# Fitting a minibinder to a rubrerythrin-domain protein

Our binder covers a mostly helical surface, where hydrophobic side chains lie among polar and charged ones. That surface belongs to a rubrerythrin diiron-binding domain-containing protein from Bacillota, and the binder is a helical miniprotein of 75 residues.

Here is the target: MEYKNNQMSNNEMLQMSIEGVRKAVQGEREDELFYDYLISEAPTDEQKQIITAIRDDERRHNRLFRRIYQDFTGIEIPRSDEEEKFEVPESYIDGIKKALFGELAAVERYRAIRRGLPRGVFYRDILFDIITDELKHASKYNYLFTLNSVTNTGEMGKDTSNFTPDDWVSYITPLVDRALAESKEGINPEHLYQEFILSGVLVGLGKQPQEAIEQVEDWEKTGTSKLLAKSKMSRHFNYLQDI

And here is the starting binder: NISIFQFSQAAFMLLQLLEQAADDDDDDEDFDPLLKAVKDFMEIFMNDDDISDEEAQKALDDLLNSEPFQRFLRR

Predicted structure:
């Protein structure tokens, strides 16, 4: 019947996605102990609040995955009470690294789940929102890593290798000024973010701010970046504004 | 270490790029290889306590010249 190329059928993909959803709720007790550890060890209220917000997001994601599983199977996933073990990280920093890479691994798994879910229904949108949250959490864990790893660099005045965060903010001001000017012209927000975050990456890699702006504009104008061209011309802008 | 700060800023910008590049197209063949390349880059910096500034810069340059990154830019 379906006998070519060893590709999975849509139903086989759906069953893998349903199993992936079930696995996504596993380890809930261990995760709670992990967040308790990080929150208790965080050295400032700011860091405690960031991690608490991430935990709250993950609790919401767990409820969403349980509901998706129940919608497709009719089965409520049982709570597992006694089989989870928590391995305490070697340190707060070690825990932050583990959390960061855990978020990136979750992005990979949840994208695989999303691919097998039916098109034209809201489950794929739920998965997209969860995936987006995981990427934002990875960024927040990278911020926490930076806060606890950065030493005071008071030796500026050479090259950017010794820049403090405030030196970087000051240095990228031309990018910010251009972004603000383009925002006033009503440029699509997605395009604006892509353009100026990418310019910031180029500055971080050693280009001067004006050179970075020019390089990104060149990628856009020549079509070297299809995504920059797509977001600039996108009618998608009005759709995103409805949210 | 100053080098660690620069690395963390580059990582932050790359994670922001991934966030913006993630879209509704489930057949996006360029996103998953790019995500893996960014993960591998971050593994080098975060899990090698003895990395030199030169090694860190080389790893970043290798990422930016990598096929996953260049394919993503050409899309």
């Amino acid at each position: 019947m379906e006998y070519k190329n060893n590709q999975m059928s849509n139903n086989e993909m759906l069953q893998m996605s349903i199993e992936g959803v079930r696995k996504a709720v596993q380890g809930e007790r261990e995760d709670e102990l992990f967040y308790d550890y990080l929150i208790s060890e965080a050295p400032t209220d700011e860091q405690k609040q960031i991690i608490t917000a991430i935990r709250d997001d993950e609790r919401r994601h767990n409820r969403l995955f349980r509901r998706i599983y129940q919608d497709f199977t009719g089965i409520e996933i049982p709570r597992s009470d006694e089989e989870e073990k928590f391995e305490v990280p070697e340190s707060y920093i070690d825990g932050i690294k583990k959390a960061l890479f855990g978020e990136l691994a979750a992005v990979e798994r949840y994208r695989a789940i999303r691919r097998g879910l039916p098109r034209g229904v809201f489950y794929r949108d739920i998965l997209f929102d969860i995936i987006t949250d995981e990427l934002k959490h990875a960024s927040k864990y990278n911020y926490l890593f930076t806060l606890n790893s950065v030493t005071n660099t008071g030796e500026m005045g050479k090259d950017t290798s010794n820049f403090t965060p405030d030196d970087w903010v000051s240095y990228i001001t031309p990018l910010v000024d251009r972004a603000l000017a383009e925002s006033k012209e009503g440029i699509n927000p997605e395009h604006l973010y892509q353009e100026f975050i990418l310019s910031g990456v180029l500055v971080g890699l050693g280009k001067q701010p004006q050179e970075a702006i020019e390089q990104v504009e060149d990628w856009e104008k020549t079509g070297t970046s299809k995504l920059l061209a797509k977001s600039k011309m996108s009618r998608h802008f009005n759709y995103l504004q409805d949210i | 270490n100053i080098s660690i700060f620069q690395f963390s800023q580059a990582a932050f910008m790359l994670l922001q790029l991934l966030e913006q590049a993630a879209d509704d197209d489930d057949d996006d063949e360029d996103f998953d290889p790019l995500l893996k390349a960014v993960k591998d880059f971050m593994e080098i910096f975060m899990n090698d306590d003895d990395i030199s500034d030169e090694e860190a810069q080389k790893a970043l340059d290798d990422l930016l010249n990598s096929e996953p990154f260049q394919r993503f830019l050409r899309r």

Every structure and every effect on binding we discuss is computed, not measured.

At the outset, the binder's first helix runs along the target's L135, S139, N142 and T146. An acidic loop passes the target's arginines, and the second helix crosses its L104, F101 and L100. Swaps are always in the binder, and each design is built on the best one so far, the current lead.

## Design 1: D24E+E43L+M46H

Predicted binding deteriorates after D24E+E43L+M46H. The binder's M46 reaches the target's L100, F101 and F145 and makes a backbone hydrogen bond to K97. Histidine touches only K97 and F101. L43 keeps the contact with target F101, while E24 gives up a faint touch on R114 and F128. The binder repositions, and its D28 gains salt bridges to target R111 and R115. Losing methionine's hydrophobic reach is a plausible cost, though no swap is isolated. We keep the starting binder.

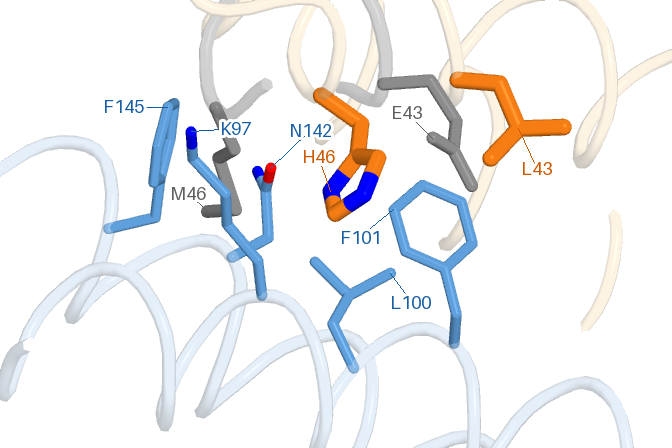
M46H and E43L near target K97, L100, F101 and F145, with old side chains gray, new ones orange and target residues blue. The close-ups each come from a single predicted structure, whose polar contacts are dashed; the text goes by what most predictions agree on, which may be fewer bonds.

## Design 2: Q6N+F31L

Carrying Q6N+F31L, the binder is essentially unchanged in predicted binding. Position 6 makes no lasting contact either way. In the second helix, F31 lies against the target's V107 and R111, and leucine retains only R111. A smaller hydrophobic side chain apparently suffices, but the current lead stays.

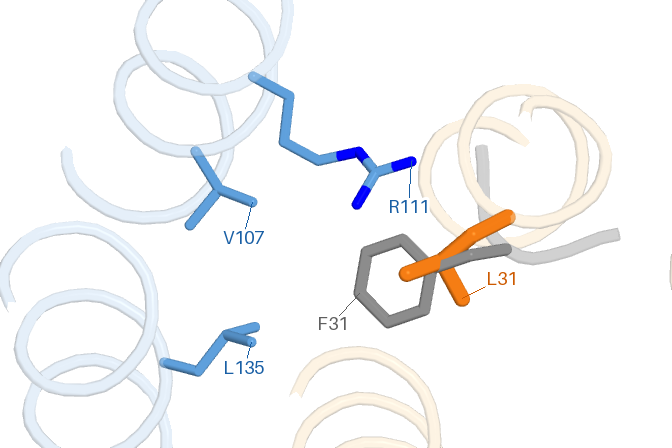
F31L beside target V107, R111 and L135.

## Design 3: D24P

D24P leaves the binder's modelled hold on the target tighter. In the loop, aspartate only grazes the target's R114 and F128. Proline rests against F128 and makes a backbone hydrogen bond to R114. The binder's A22 also reaches F128, although its D26 loses a salt bridge to target R124. Proline's ring probably offers a nonpolar partner for the phenylalanine while restraining the loop. This becomes the current lead.

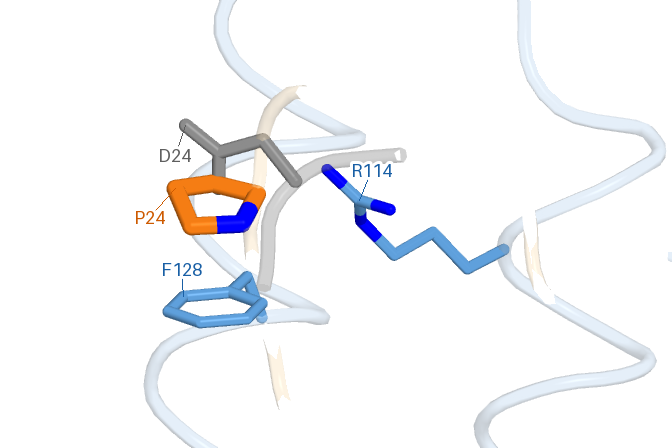
D24P with target R114 and F128.

## Design 4: E19W+F31Y

Computationally, the binder carrying E19W+F31Y binds less favorably than the current lead. Tryptophan, on the first helix, adds target T132 to glutamate's contacts with L135 and K136, and the binder's F12 picks up target Y143. Tyrosine at 31 keeps R111 but loses V107. Leucine lost V107 harmlessly, so that alone is a poor explanation. The new hydroxyl or tryptophan's bulk may be responsible. Neither swap is kept.

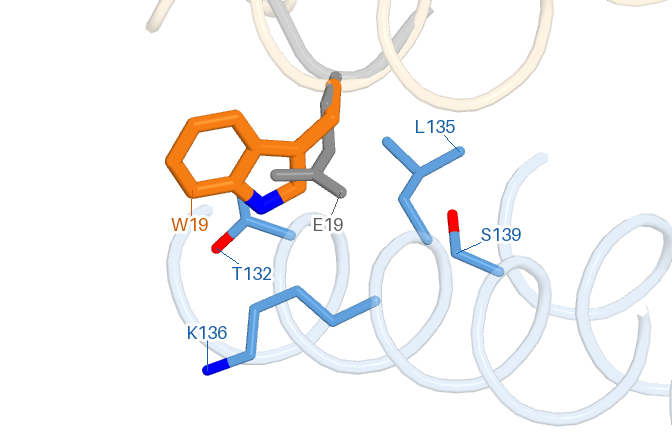
E19W near target T132, L135, K136 and S139.

## Design 5: L15N+P24E

Predicted binding deteriorates sharply after L15N+P24E. L15, on the first helix, sits against the target's A138 and N142. Asparagine keeps A138 and hydrogen-bonds to S139, but loses N142. Glutamate at 24 abandons both of proline's partners, R114 and F128. The binder's A22 also leaves F128, and its M42 leaves L100. Undoing the proline likely explains part of the drop, and replacing a nonpolar leucine may add to it. We discard both.

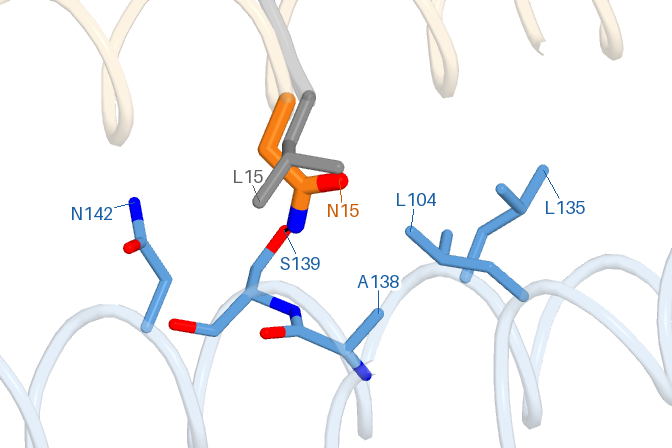
L15N among target L104, L135, A138, S139 and N142.

## Design 6: F31Q

Carrying F31Q, the binder is severely impaired in predicted binding. Its side-chain packing against the target's V107 and R111 disappears, leaving a backbone hydrogen bond to R111. This swap stands alone, and leucine was tolerated here, so we can infer that the position needs hydrophobic character more than an aromatic ring. Arginine is charged at its tip, but its stem offers a nonpolar surface. F31 stays.

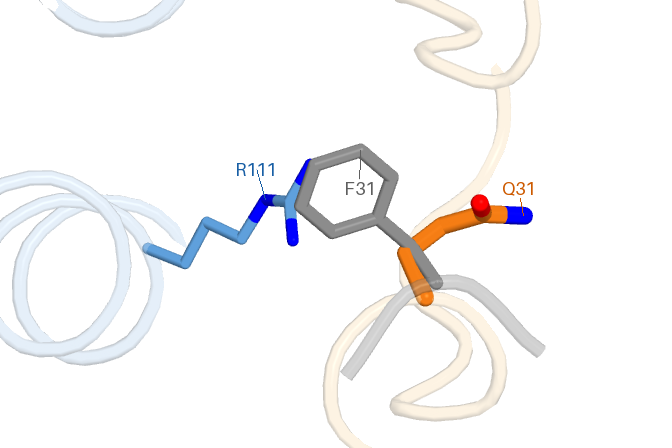
F31Q beside target R111, with the old binder laid onto the new pose.

## Design 7: F31D+L35D

F31D+L35D leaves the modelled hold far looser. Before the swaps, F31 covers the target's V107 and R111, and L35, a turn further along, covers L104, V107 and E108. Afterwards the binder cannot be placed reliably, so we have no new contacts to read. Presumably the aspartates strip away hydrophobic cover, and the one at 35 may repel E108. The current lead stands.

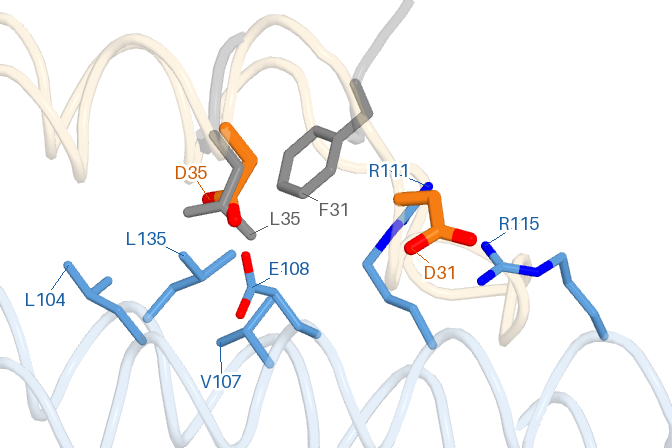
F31D and L35D near target L104, V107, E108 and R111, with the variant laid onto the earlier design's pose.

## Design 8: A11K+E19Q+L35I

Computationally, the binder carrying A11K+E19Q+L35I binds much less favorably than the current lead. Lysine presses against target N142, which alanine only brushed. Q19 keeps L135 but loses K136. I35 keeps E108 but loses L104 and V107, and the binder settles differently. Isoleucine branches closer to the backbone than leucine and may fit this patch poorly, though any of the swaps could contribute. None goes forward.

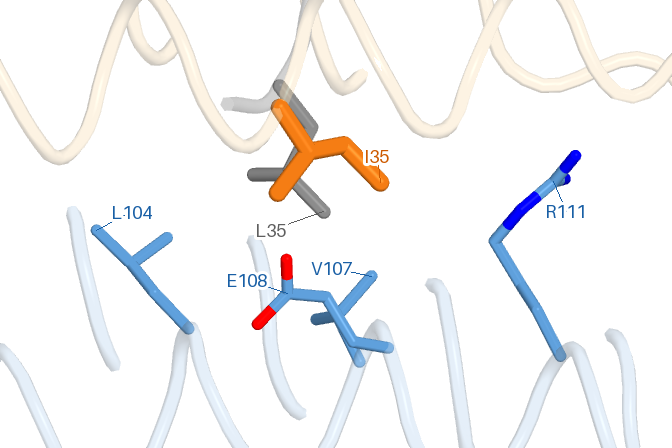
L35I beside target L104, V107, E108 and R111.

## Design 9: A22L+E43Q

Predicted binding improves after A22L+E43Q. Alanine, in the loop, touches only the target's F128. Leucine spreads across F128, I131, T132 and L135, a largely hydrophobic patch that suits it. Glutamine at 43 lies against target F101, just as glutamate did. The contacts point toward leucine, but removing a charge at 43 could also help. Both swaps join P24 in the current lead.

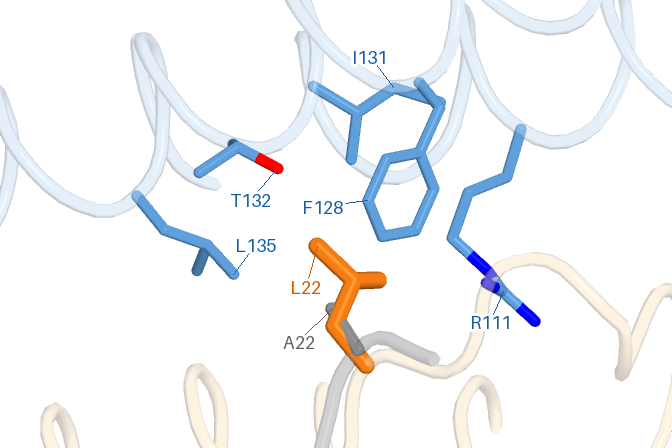
A22L with target F128, I131, T132 and L135.

## Design 10: A11K

Carrying A11K alone, the binder is impaired in predicted binding. Alanine skims the target's N142. Lysine skims N142 and F145 without gaining a firm contact, and the binder moves, as it did in design 8. A long, charged side chain seems hard to accommodate at this point on the first helix. We keep alanine.

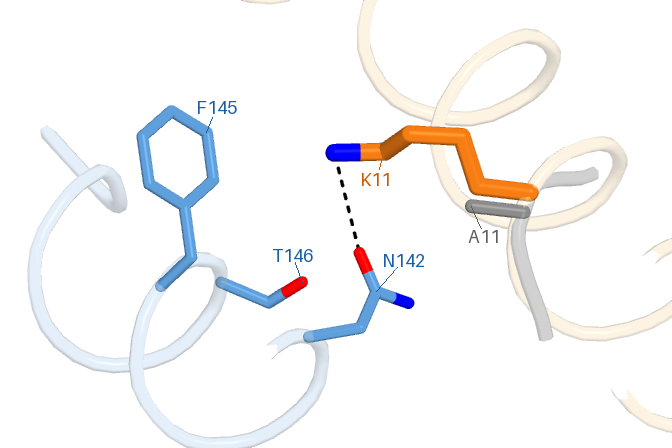
A11K near target N142, F145 and T146.

## Design 11: E19Y

E19Y leaves the modelled hold about as it was. In the current lead, E19 touches the target's L135 and hydrogen-bonds to S139. Tyrosine trades that bond for contact with T132 and K136, keeping L135. The exchange appears even, and an aromatic ring is tolerated here, which casts some suspicion on F31Y in design 4. Glutamate stays.

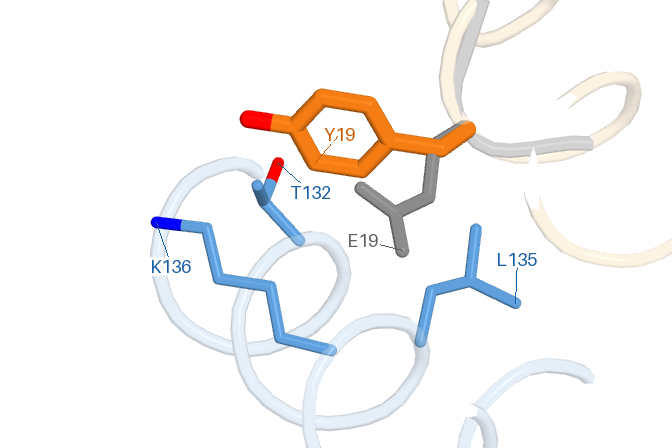
E19Y near target T132, L135 and K136, with the old binder laid onto the new pose.

## Design 12: S8G+A10I+P33D

Computationally, the binder carrying S8G+A10I+P33D binds more favorably than the current lead. S8 touches and hydrogen-bonds to the target's T146, whereas glycine makes a backbone hydrogen bond to N142. Positions 10 and 33 have no lasting target contact before or after. Glycine might let the first helix sit closer, or the other swaps might act through the binder's own fold. The contacts do not settle it. All three enter the current lead.

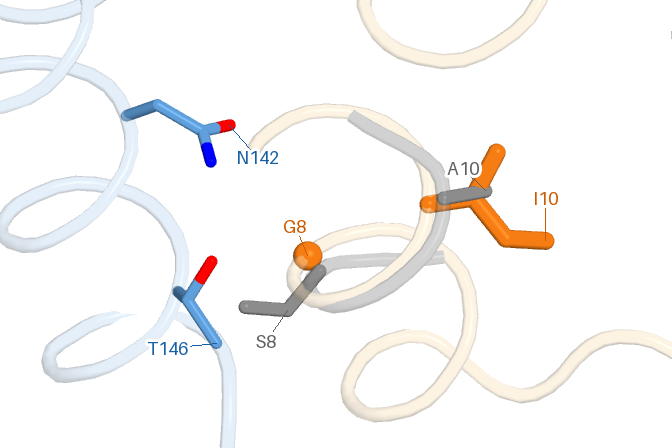
S8G and A10I, shown with target N142 and T146.

## Design 13: I4P+A21Y+Q57K

Predicted binding remains comparable after I4P+A21Y+Q57K. Near the binder's amino terminus, I4 rests on the target's F145 and S149, while proline only skims T146, S149, T153 and E155. Positions 21 and 57 stay clear of the target. The packing at position 4 therefore looks dispensable, unless the other swaps compensate. The current lead is unchanged.

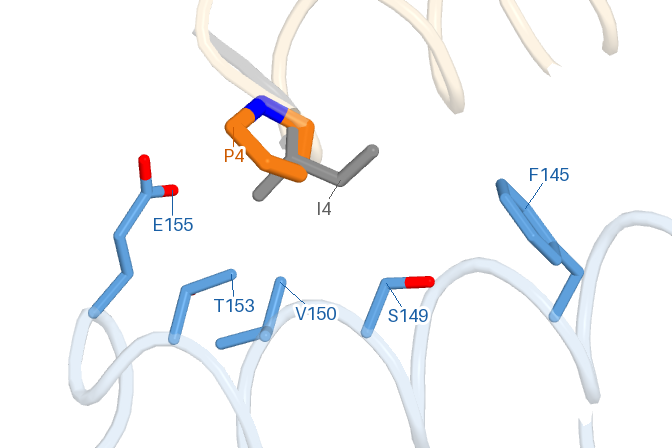
I4P near target F145, S149, T153 and E155.

## Design 14: E19L+D26K+F31Y

Carrying E19L+D26K+F31Y, the binder is impaired in predicted binding. L19 touches the target's T132, L135 and K136 but cannot hydrogen-bond to S139. Position 26 still grazes R111, now bringing positive charge toward an arginine. Y31 meets R111, as F31 does. Elsewhere, the binder's D49 gains a salt bridge to target K97, but L15 loses S139, L35 loses L104, and D27 loses its backbone bond to R115. Charge reversal and the tyrosine are both suspects, and we keep none of the swaps.

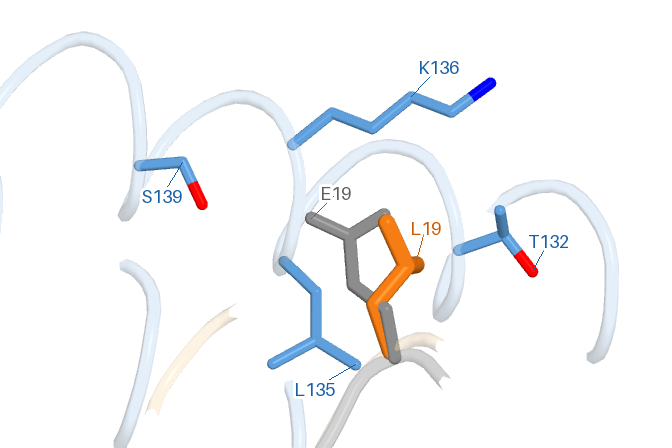
E19L near target T132, L135, K136 and S139.

## Design 15: L18I+D27Y+M46K

L18I+D27Y+M46K leaves the modelled hold far looser. In the current lead, the binder's L18 touches target L135, and its M46 covers L100, F101 and F145. Its D27 forms salt bridges with R114, R119 and R124, plus a backbone bond to R115. The variant has no dependable placement on the target. Tyrosine cannot replace those salt bridges, and lysine brings charge to a hydrophobic patch beside target K97. Either could be costly, and L18I is not cleared. We discard all three.

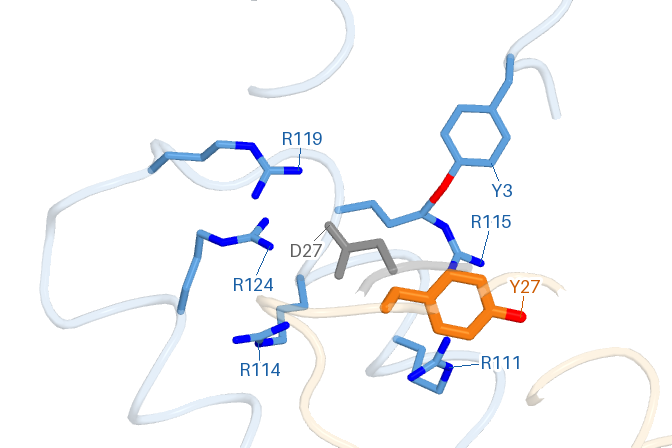
D27Y near target R114, R115, R119 and R124, with the variant laid onto the earlier design's pose.

## Design 16: E19L+D26L+D28S

Computationally, the binder carrying E19L+D26L+D28S binds less favorably than the current lead. L19 touches the target's L135 and K136, again without the S139 bond. L26 loses a light touch on R111, while S28 preserves the backbone bond to it. The binder's D27 switches partners, forming salt bridges to R111 and R115 but losing R114, R119 and its backbone bond to R115. The loop's acidic residues may help position one another, although E19L could share the blame. Nothing carries forward.

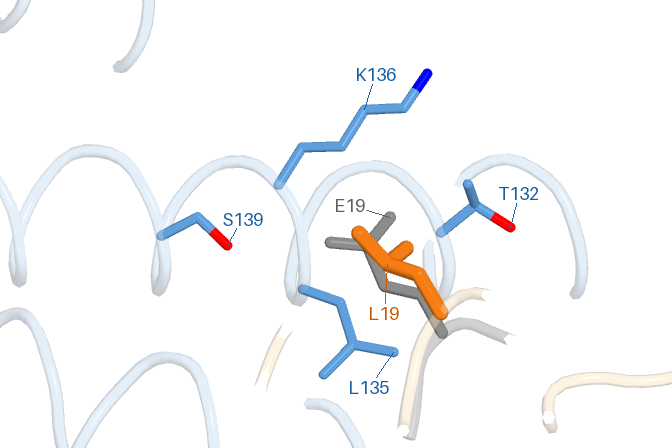
E19L beside target T132, L135, K136 and S139.

## Design 17: F5Y+E29D+K39R

Predicted binding remains comparable after F5Y+E29D+K39R. Position 5 loses a faint contact with target T146, and position 29 gains one with R115. Arginine at 39 does what lysine does, lying along the target's F101 and L104 and forming a salt bridge with E108. Both offer a nonpolar stem and a positive tip, which probably explains their equivalence. The current lead stays.

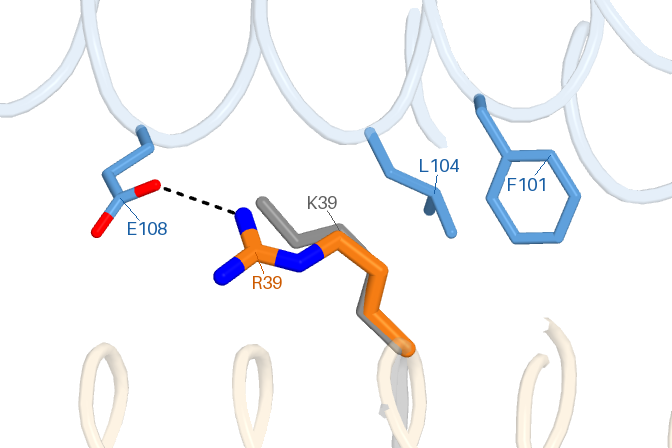
K39R with target F101, L104 and E108, with the old binder laid onto the new pose.

## What this target wants

The best design overall is design 12: NISIFQFGQIAFMLLQLLEQALDPDDDDEDFDDLLKAVKDFMQIFMNDDDISDEEAQKALDDLLNSEPFQRFLRR

It carries S8G+A10I+A22L+D24P+P33D+E43Q. Its interface is modelled with confidence, and its predicted binding is far better than the starting binder's.

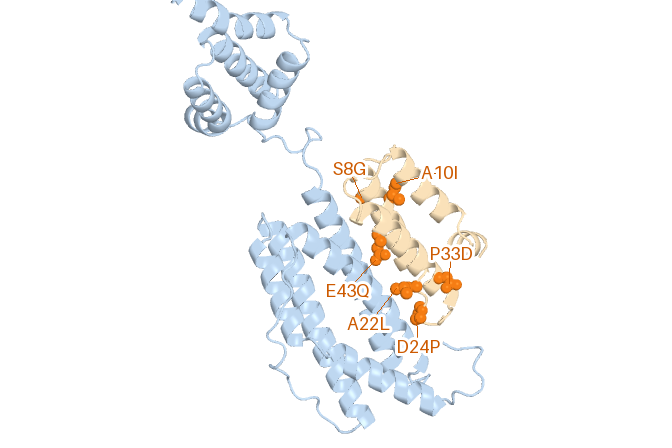
The final complex, with the target pale blue, the binder pale orange and side chains that differ from the start as orange spheres.

The predictions favor hydrophobic cover along the binder's second helix: phenylalanine or leucine at 31, L35 over target L104 and V107, and M42 and M46 over L100 and F101. Lysine or arginine at 39 pairs with target E108. The evidence is firmest at 31, since 35 and 46 change only alongside other swaps, and 42 never changes.

In the loop, they favor proline at 24 and, with less certainty, leucine at 22, both against target F128. Acidic residues, especially the binder's D27 and D32, complement the target's arginines. On the first helix, the favored pattern is small residues at 8 and 11 near target N142, with leucines at 15 and 18. Position 19 accepts glutamate or tyrosine, and its extra contacts bring no predicted gain.

The predictions argue against polar side chains at 31 and lysine at 11. More tentatively, they discourage disturbing L15, L35 or M46, and removing negative charge from the loop at 26 to 28.